Side-chain replacements in a minibinder against a Mesorhizobium FCD domain-containing protein

The target was an FCD domain-containing protein from an unclassified Mesorhizobium, possibly a single domain of it.

Target sequence: MFDGEFLSQRFQRIGEEHTDLVRIACAMAEIDDREERLFRRLMIAEASNRIAELWQEVAAHLADGRGGVGANA

Starting binder sequence: EEEEEEAEEIEALKGAIMRWFERRLRRMDRLEPEIDAKAPPEERRLFKQQKRLAKRLRKEFLKHIERALRRFSQ

Predicted structure:
């Protein structure tokens, strides 16, 4: 239960953030306003950081080997 | 002048995003053996779905950005 839920929650969020990042990046190519492009570039950087953090949480969880099993012993 | 700057910004965006995709896909490939070994079956399936999504999004992004860049070529 905890083991699967930890991973699936992160995978769900990663997918959502990744999709949003690409939508913003594609929209940037169509924007003429330099100030708006700058703002969207910051949004992309922030989403990129959140995705990296989510993958780090996944990697740490797998390395820990505890996947929530001990909590349910 | 403004068109040249815009094209340069879009080219830089393309490069940055493509390198980002490469890093993410490499990260997923490195984690896949551990996912296969440790994760429950449903989460193994979800991981592979994320990998497929990332590849699909990369393809869609590249197609879109290349189309946008053609506006600036002669």
């Amino acid at each position: 239960m905890f083991d699967g839920e930890f991973l699936s929650q992160r995978f769900q969020r990663i997918g959502e953030e990744h999709t949003d990042l690409v939508r913003i990046a594609c929209a940037m190519a169509e924007i003429d306003d330099r100030e708006e492009r700058l703002f969207r570039r910051l949004m992309i950087a922030e989403a990129s950081n959140r995705i990296a953090e989510l993958w780090q949480e996944v990697a740490a969880h797998l390395a820990d080997g505890r996947g929530g099993v001990g909590a349910n012993a | 002048e403004e068109e040249e700057e815009e094209a340069e910004e879009i080219e830089a965006l393309k490069g940055a995003i493509m390198r980002w995709f490469e890093r993410r896909l490499r990260r997923m490939d490195r984690l896949e053996p551990e996912i296969d070994a440790k994760a429950p079956p449903e989460e193994r399936r979800l991981f592979k779905q994320q990998k497929r999504l990332a590849k699909r999004l990369r393809k869609e992004f590249l197609k879109h950005i290349e189309r946008a860049l053609r506006r600036f070529s002669q």

All structures and effects on binding below were computed with a structure prediction model, and none was measured.

Step 1 tested W20H+L46Q+A54H, and predicted binding stayed put. In the binder's first helix, H20 kept the tryptophan's packing on target H18, L21, S48 and I51 and its hydrogen bond to S48, adding another to H18. In the second helix, Q46 hydrogen-bonded to target S8 and H54 packed on target H18. Elsewhere, binder H64 lost its hydrogen bonds to the target, so gains and losses may have cancelled. The starting design remained the template.

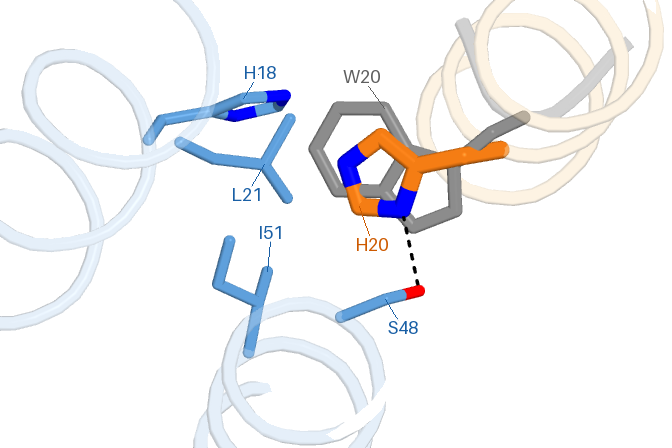
W20H beside target H18, L21, S48 and I51, with the old side chain in gray, the new one in orange and target residues in blue. Each close-up shows one of several predicted models, with close polar atoms joined by dashes; the text goes by what most predictions agree on, which may be fewer bonds.

In step 2, the affinity of H64Q+I65V+A68L was estimated to be far lower than the template's. Binder H64 had packed on target C26 and hydrogen-bonded to its backbone and to E30, while binder I65 and A68 only grazed target A29. The variant could not be placed reliably on the target, so there were no new contacts to show which replacement mattered. It was discarded.

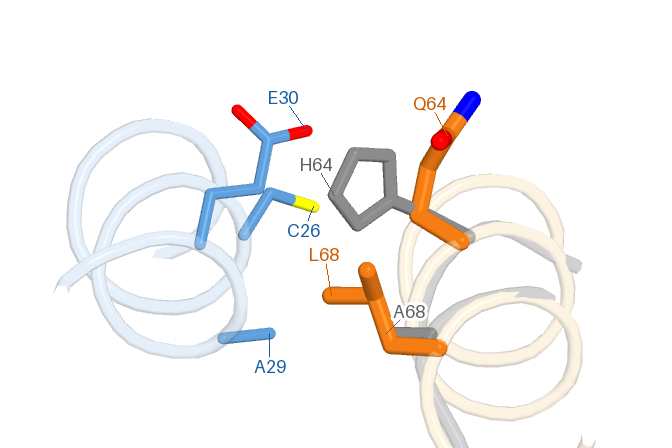
H64Q and A68L near target C26, A29 and E30, with the variant superimposed on the earlier design's pose.

The variant in step 3, W20H alone, was a keeper, predicted to bind better, and became the template. Histidine again preserved the tryptophan's contacts and added a hydrogen bond to target H18. Binder R24 settled against target H18, I51 and A52, although binder R27 lost its packing on W55. A smaller, more polar ring apparently suited a site that mixed polar and aliphatic side chains. By comparison, L46Q and A54H together seemed to have offset this benefit in step 1.

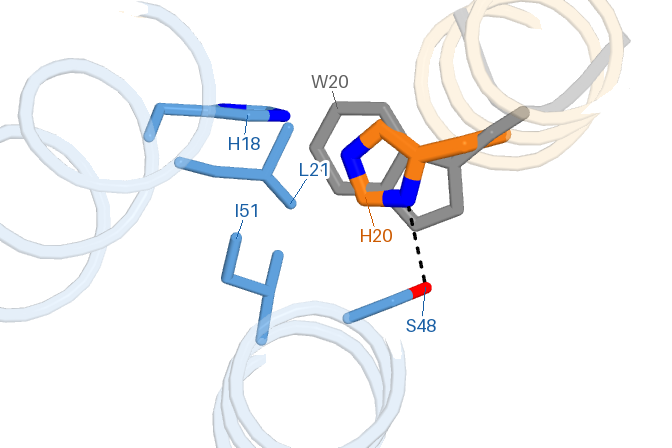
W20H with target H18, L21, S48 and I51.

Carrying K38M+Q50W+L57F in step 4, the binder was predicted to bind far worse than the template and was set aside. Binder K38 had lain against target F2, L62 and R66, binder Q50 had hydrogen-bonded to the backbone of target F11 and G15, and binder L57 had packed on target H18, T19 and V22. No dependable pose emerged. Bulky rings at 50 and 57 might have crowded the target helix, but neither was tested alone.

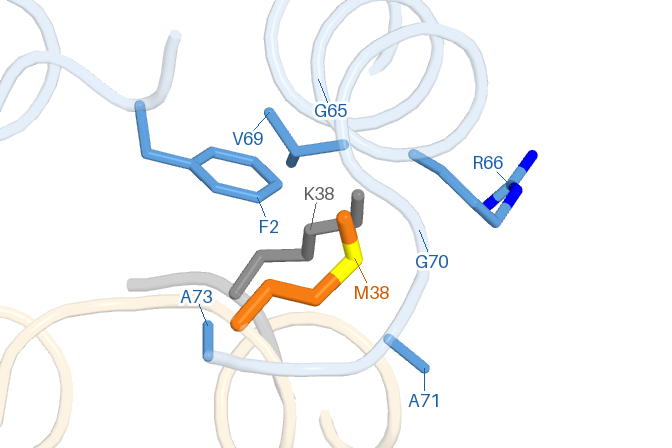
K38M among target residues including F2, G65 and R66.

With F21L+E43D+Q50M in step 5, computed binding went down sharply, and the template stood. Binder F21 had rested on target H18 and V22, and binder E43 on target G4, L7 and S8. Both side chains became smaller, and methionine could not reproduce the amide hydrogen bonds of binder Q50. Any of these changes could have contributed, since the modelled complex was too uncertain to interpret.

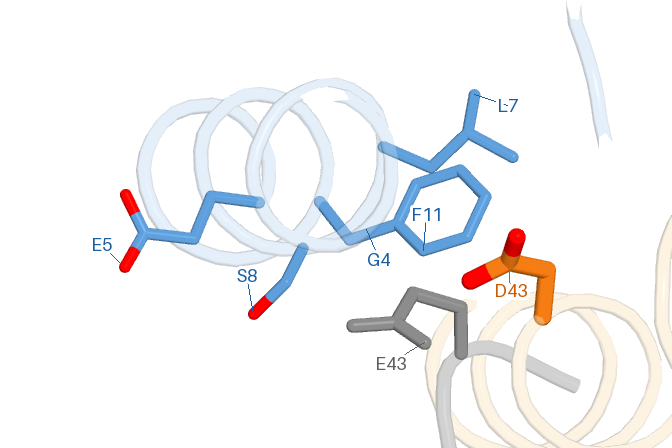
E43D near target G4, L7, S8 and F11.

For H20K+F21Y+K38L, in step 6, affinity was estimated to be far below the template's, and the variant was dropped. Lysine removed the binder ring that bridged target H18 and S48, tyrosine added a hydroxyl near target H18 and V22, and leucine replaced the lysine beside target F2, L62 and R66. Losing the histidine was a plausible cause, but without a credible pose the replacements could not be told apart.

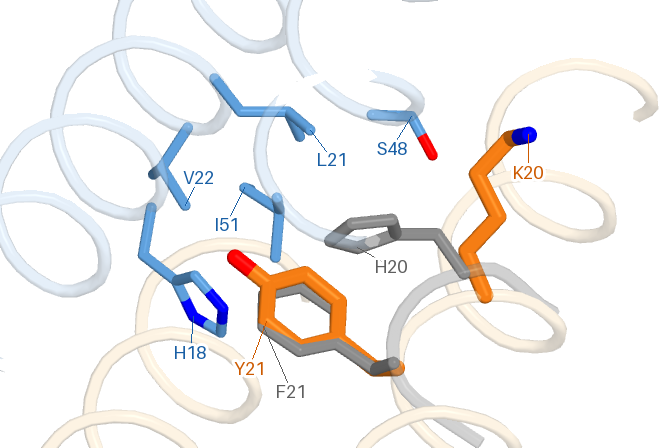
H20K and F21Y with target H18, L21, V22, S48 and I51.

Step 7 gave R24Q+A54D+F61I, a variant to drop, with much weaker predicted binding. Binder Q24 still reached target H18 but lacked the arginine's packing on I51 and A52. Binder D54, like the alanine, hardly met the target, while binder I61 kept target A25 and added V22. Binder F21 also left target V22, and binder Q50 lost its bond to the F11 backbone. The shorter side chain at 24 may have helped loosen the middle of the interface.

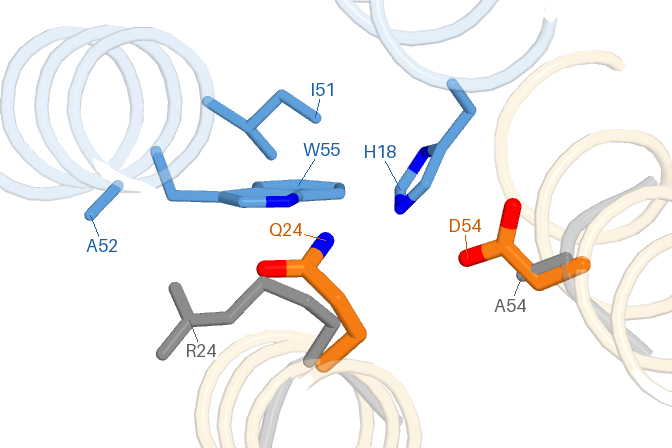
R24Q and A54D with target H18, I51, A52 and W55.

Carrying P40Y alone in step 8, the binder was expected to bind worse than the template, which was retained. P40, in the loop between the binder's helices, had packed on target G4. Tyrosine found no lasting contact, and binder K38 lost its packing on target F2. The compact, rigid proline probably both fitted against the glycine and held the turn in shape.

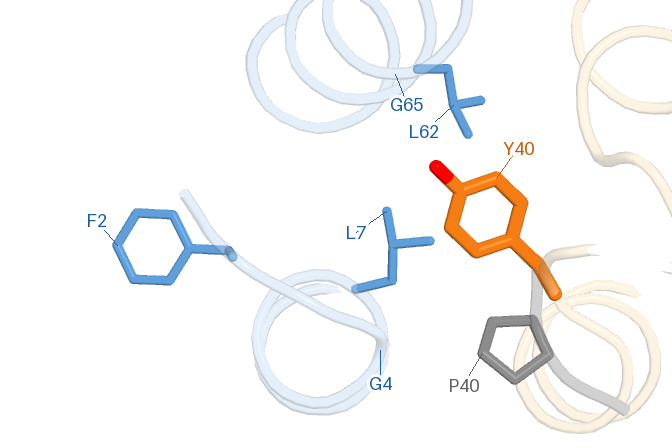
P40Y near target F2, G4, L7 and L62.

Step 9 introduced E6M+E43Q+L46E, and predicted binding went up. Binder E6 had sat close to the like-charged target D32, whereas M6 was neutral and packed on target R37. Binder Q43 kept its packing on target G4 and L7 and formed hydrogen bonds to the G4 backbone and S8. Binder E46 also bonded to S8, which the leucine could only lean on, and reached F11. Relief of repulsion and polar partners for the serine were both plausible contributors. All three replacements entered the template.

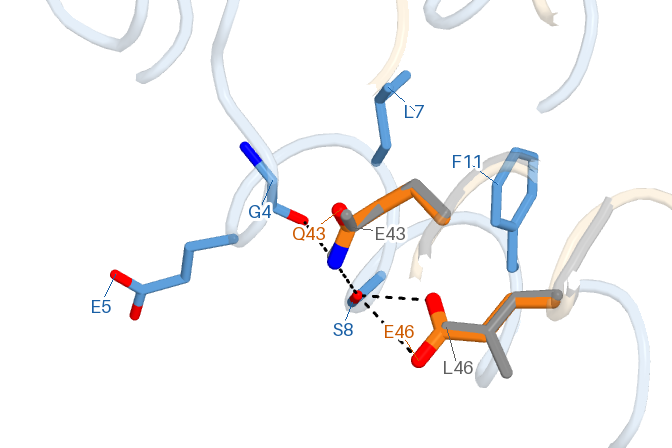
E43Q and L46E with target G4, L7, S8 and F11.

In step 10, M28V+Q43F+L57N had an estimated affinity far lower than the template's and was rejected. Valine shortened the binder side chain that had reached target W55, phenylalanine could not make the glutamine's hydrogen bonds to target G4 and S8, and asparagine put a polar group where leucine had packed on target H18, T19 and V22. The model found no convincing placement, leaving these explanations tentative.

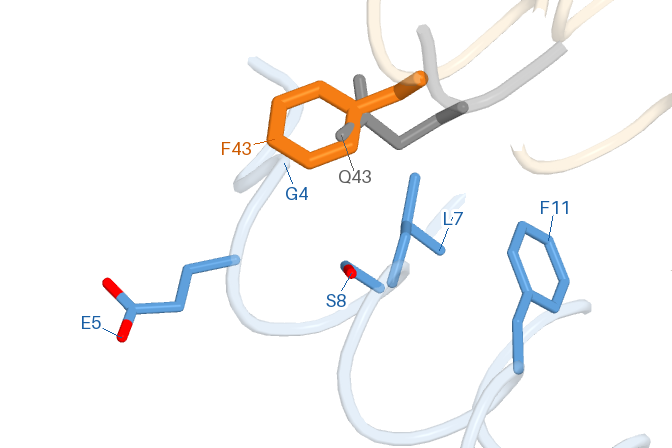
Q43F beside target G4, L7, S8 and F11.

The step 11 variant, E34L+K38L+A68D, was one to keep, predicted to bind better, and became the template. Binder E34 had only brushed target L62, but L34 packed on L62 and R66. Binder L38 gave up the lysine's packing and backbone hydrogen bond at target L62 and lay against F2 and R66. Binder D68 packed on target A29, though near the like-charged E30. Hydrophobic packing at the end of the first helix may have driven the gain. The presence of K38L here also suggested that the loss in step 6 came from its companions.

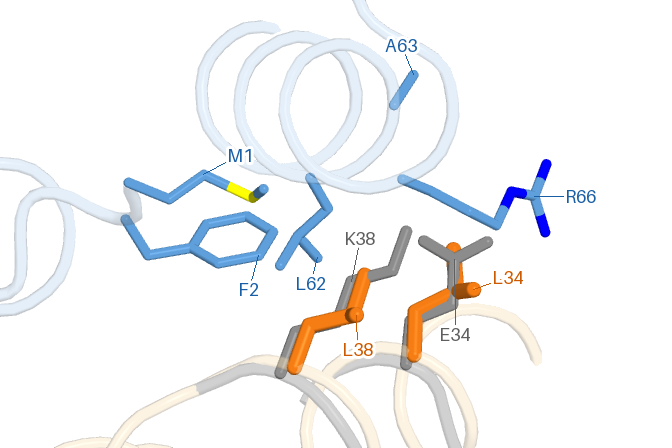
K38L and E34L with target F2, L62 and R66.

Carrying R27T+F47I+H64T in step 12, the binder was predicted to bind like the template, which stayed in place. Binder T27 and I47 both remained on target W55, I47 also on F11, and binder T64 on target C26. Hydrogen bonds to target Q56 and the backbone of C26 and G15 disappeared, while binder L31 gained packing on target L62 and binder F61 on C26. Preserved and added packing seemed to make up for the lost bonds.

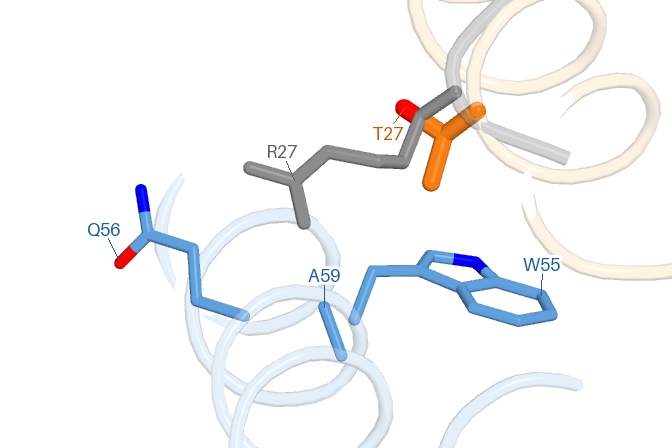
R27T with target W55, Q56 and A59.

With F21D+E46A+F72L in step 13, modelled binding went down, and nothing was carried forward. Binder D21 made scant contact with target H18 and none with V22, both of which the phenylalanine had covered. Binder A46 kept target F11 but lost S8, and position 72 was peripheral before and after. Binder H20 also lost its bond to target H18, although binder R24 formed one. A charge on a hydrophobic contact and the missing serine bond were both likely costs.

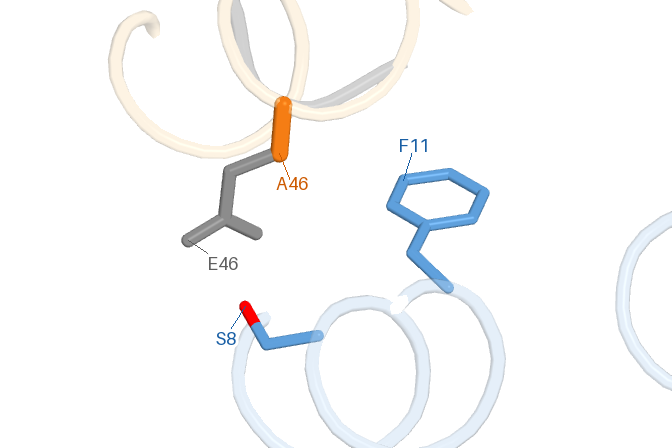
E46A with target S8 and F11.

In step 14, the affinity of E9Q was estimated to be far lower than the template's, and E9 was kept. This first-helix glutamate had formed a salt bridge with target R37. Glutamine still hydrogen-bonded to R37 but carried no charge, and binder L13 lost its packing on target R41. Because the two side chains are so similar in size, the result pointed to a need for negative charge beside target R34, R37 and R41.

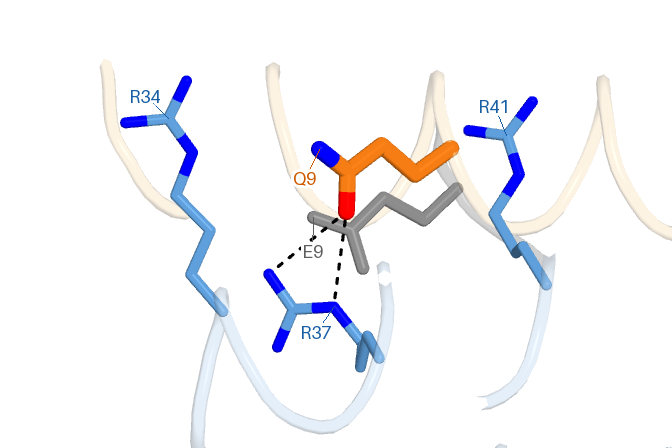
E9Q with target R34, R37 and R41.

The step 15 variant, I17M+R27V+I35V, brought neither gain nor loss in predicted binding and was not adopted. Binder M17 extended the isoleucine's contact with target A25 to L21 and V22. Binder V27 held target W55 without the bond to Q56, and binder V35 still packed on target L62. Binder Q50 gained target W55, while binder R24 left H18. The wider reach of methionine gave no net advantage in this combination.

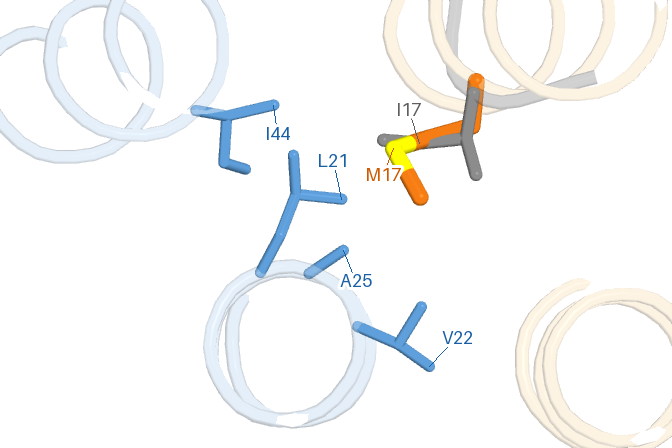
I17M with target L21, V22, A25 and I44.

Carrying R24L+R27L+F47M in step 16, the binder was computed to bind worse than the template and was discarded. Binder L24 kept target I51 and gained W55 but lost H18 and A52. Binder L27 and M47 preserved their predecessors' packing, though the hydrogen bonds to target Q56 and the G15 backbone were lost. Step 12 had tolerated losing those same bonds, so suspicion fell on position 24, without proof.

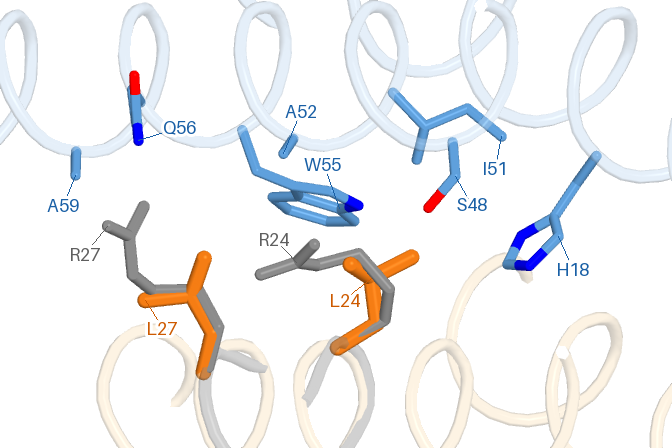
R24L and R27L with target H18, I51, A52, W55 and Q56.

The best design was the template from step 11, carrying E6M+W20H+E34L+K38L+E43Q+L46E+A68D. Its interface was modelled with confidence, and it was predicted to bind far better than the starting design.

Final binder sequence: EEEEEMAEEIEALKGAIMRHFERRLRRMDRLEPLIDALAPPEQRREFKQQKRLAKRLRKEFLKHIERDLRRFSQ

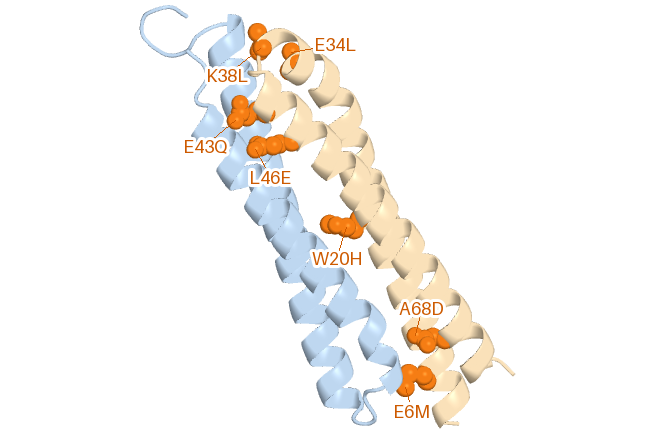
The final complex, with the target in pale blue, the binder in pale orange and side chains that differ from the start as orange spheres.

Overall, the predictions most clearly favored three binder features, each tested alone: an acid at 9 facing target R37, histidine at 20 between target H18 and S48, and proline at 40 against target G4. Grouped replacements supported a neutral side chain at 6 near target D32, leucines at 34 and 38 on target F2, L62 and R66, and hydrogen-bonding side chains at 43 and 46 around target S8. Hydrophobic packing on target A25 came from binder L13, I17 and F61, and on target W55 from binder M28, L31 and F47. Positions 17, 27, 35, 47 and 64 accepted some replacements that preserved their packing.

The predictions argued against neutralizing binder E9 or putting a large aromatic ring at 40. They also favored retaining binder F21 and L57 on target H18 and V22, the long R24 across target I51 and A52, and the Q50 amide against the target backbone. Every variant that altered one of these four was predicted to bind worse, though always with other replacements present.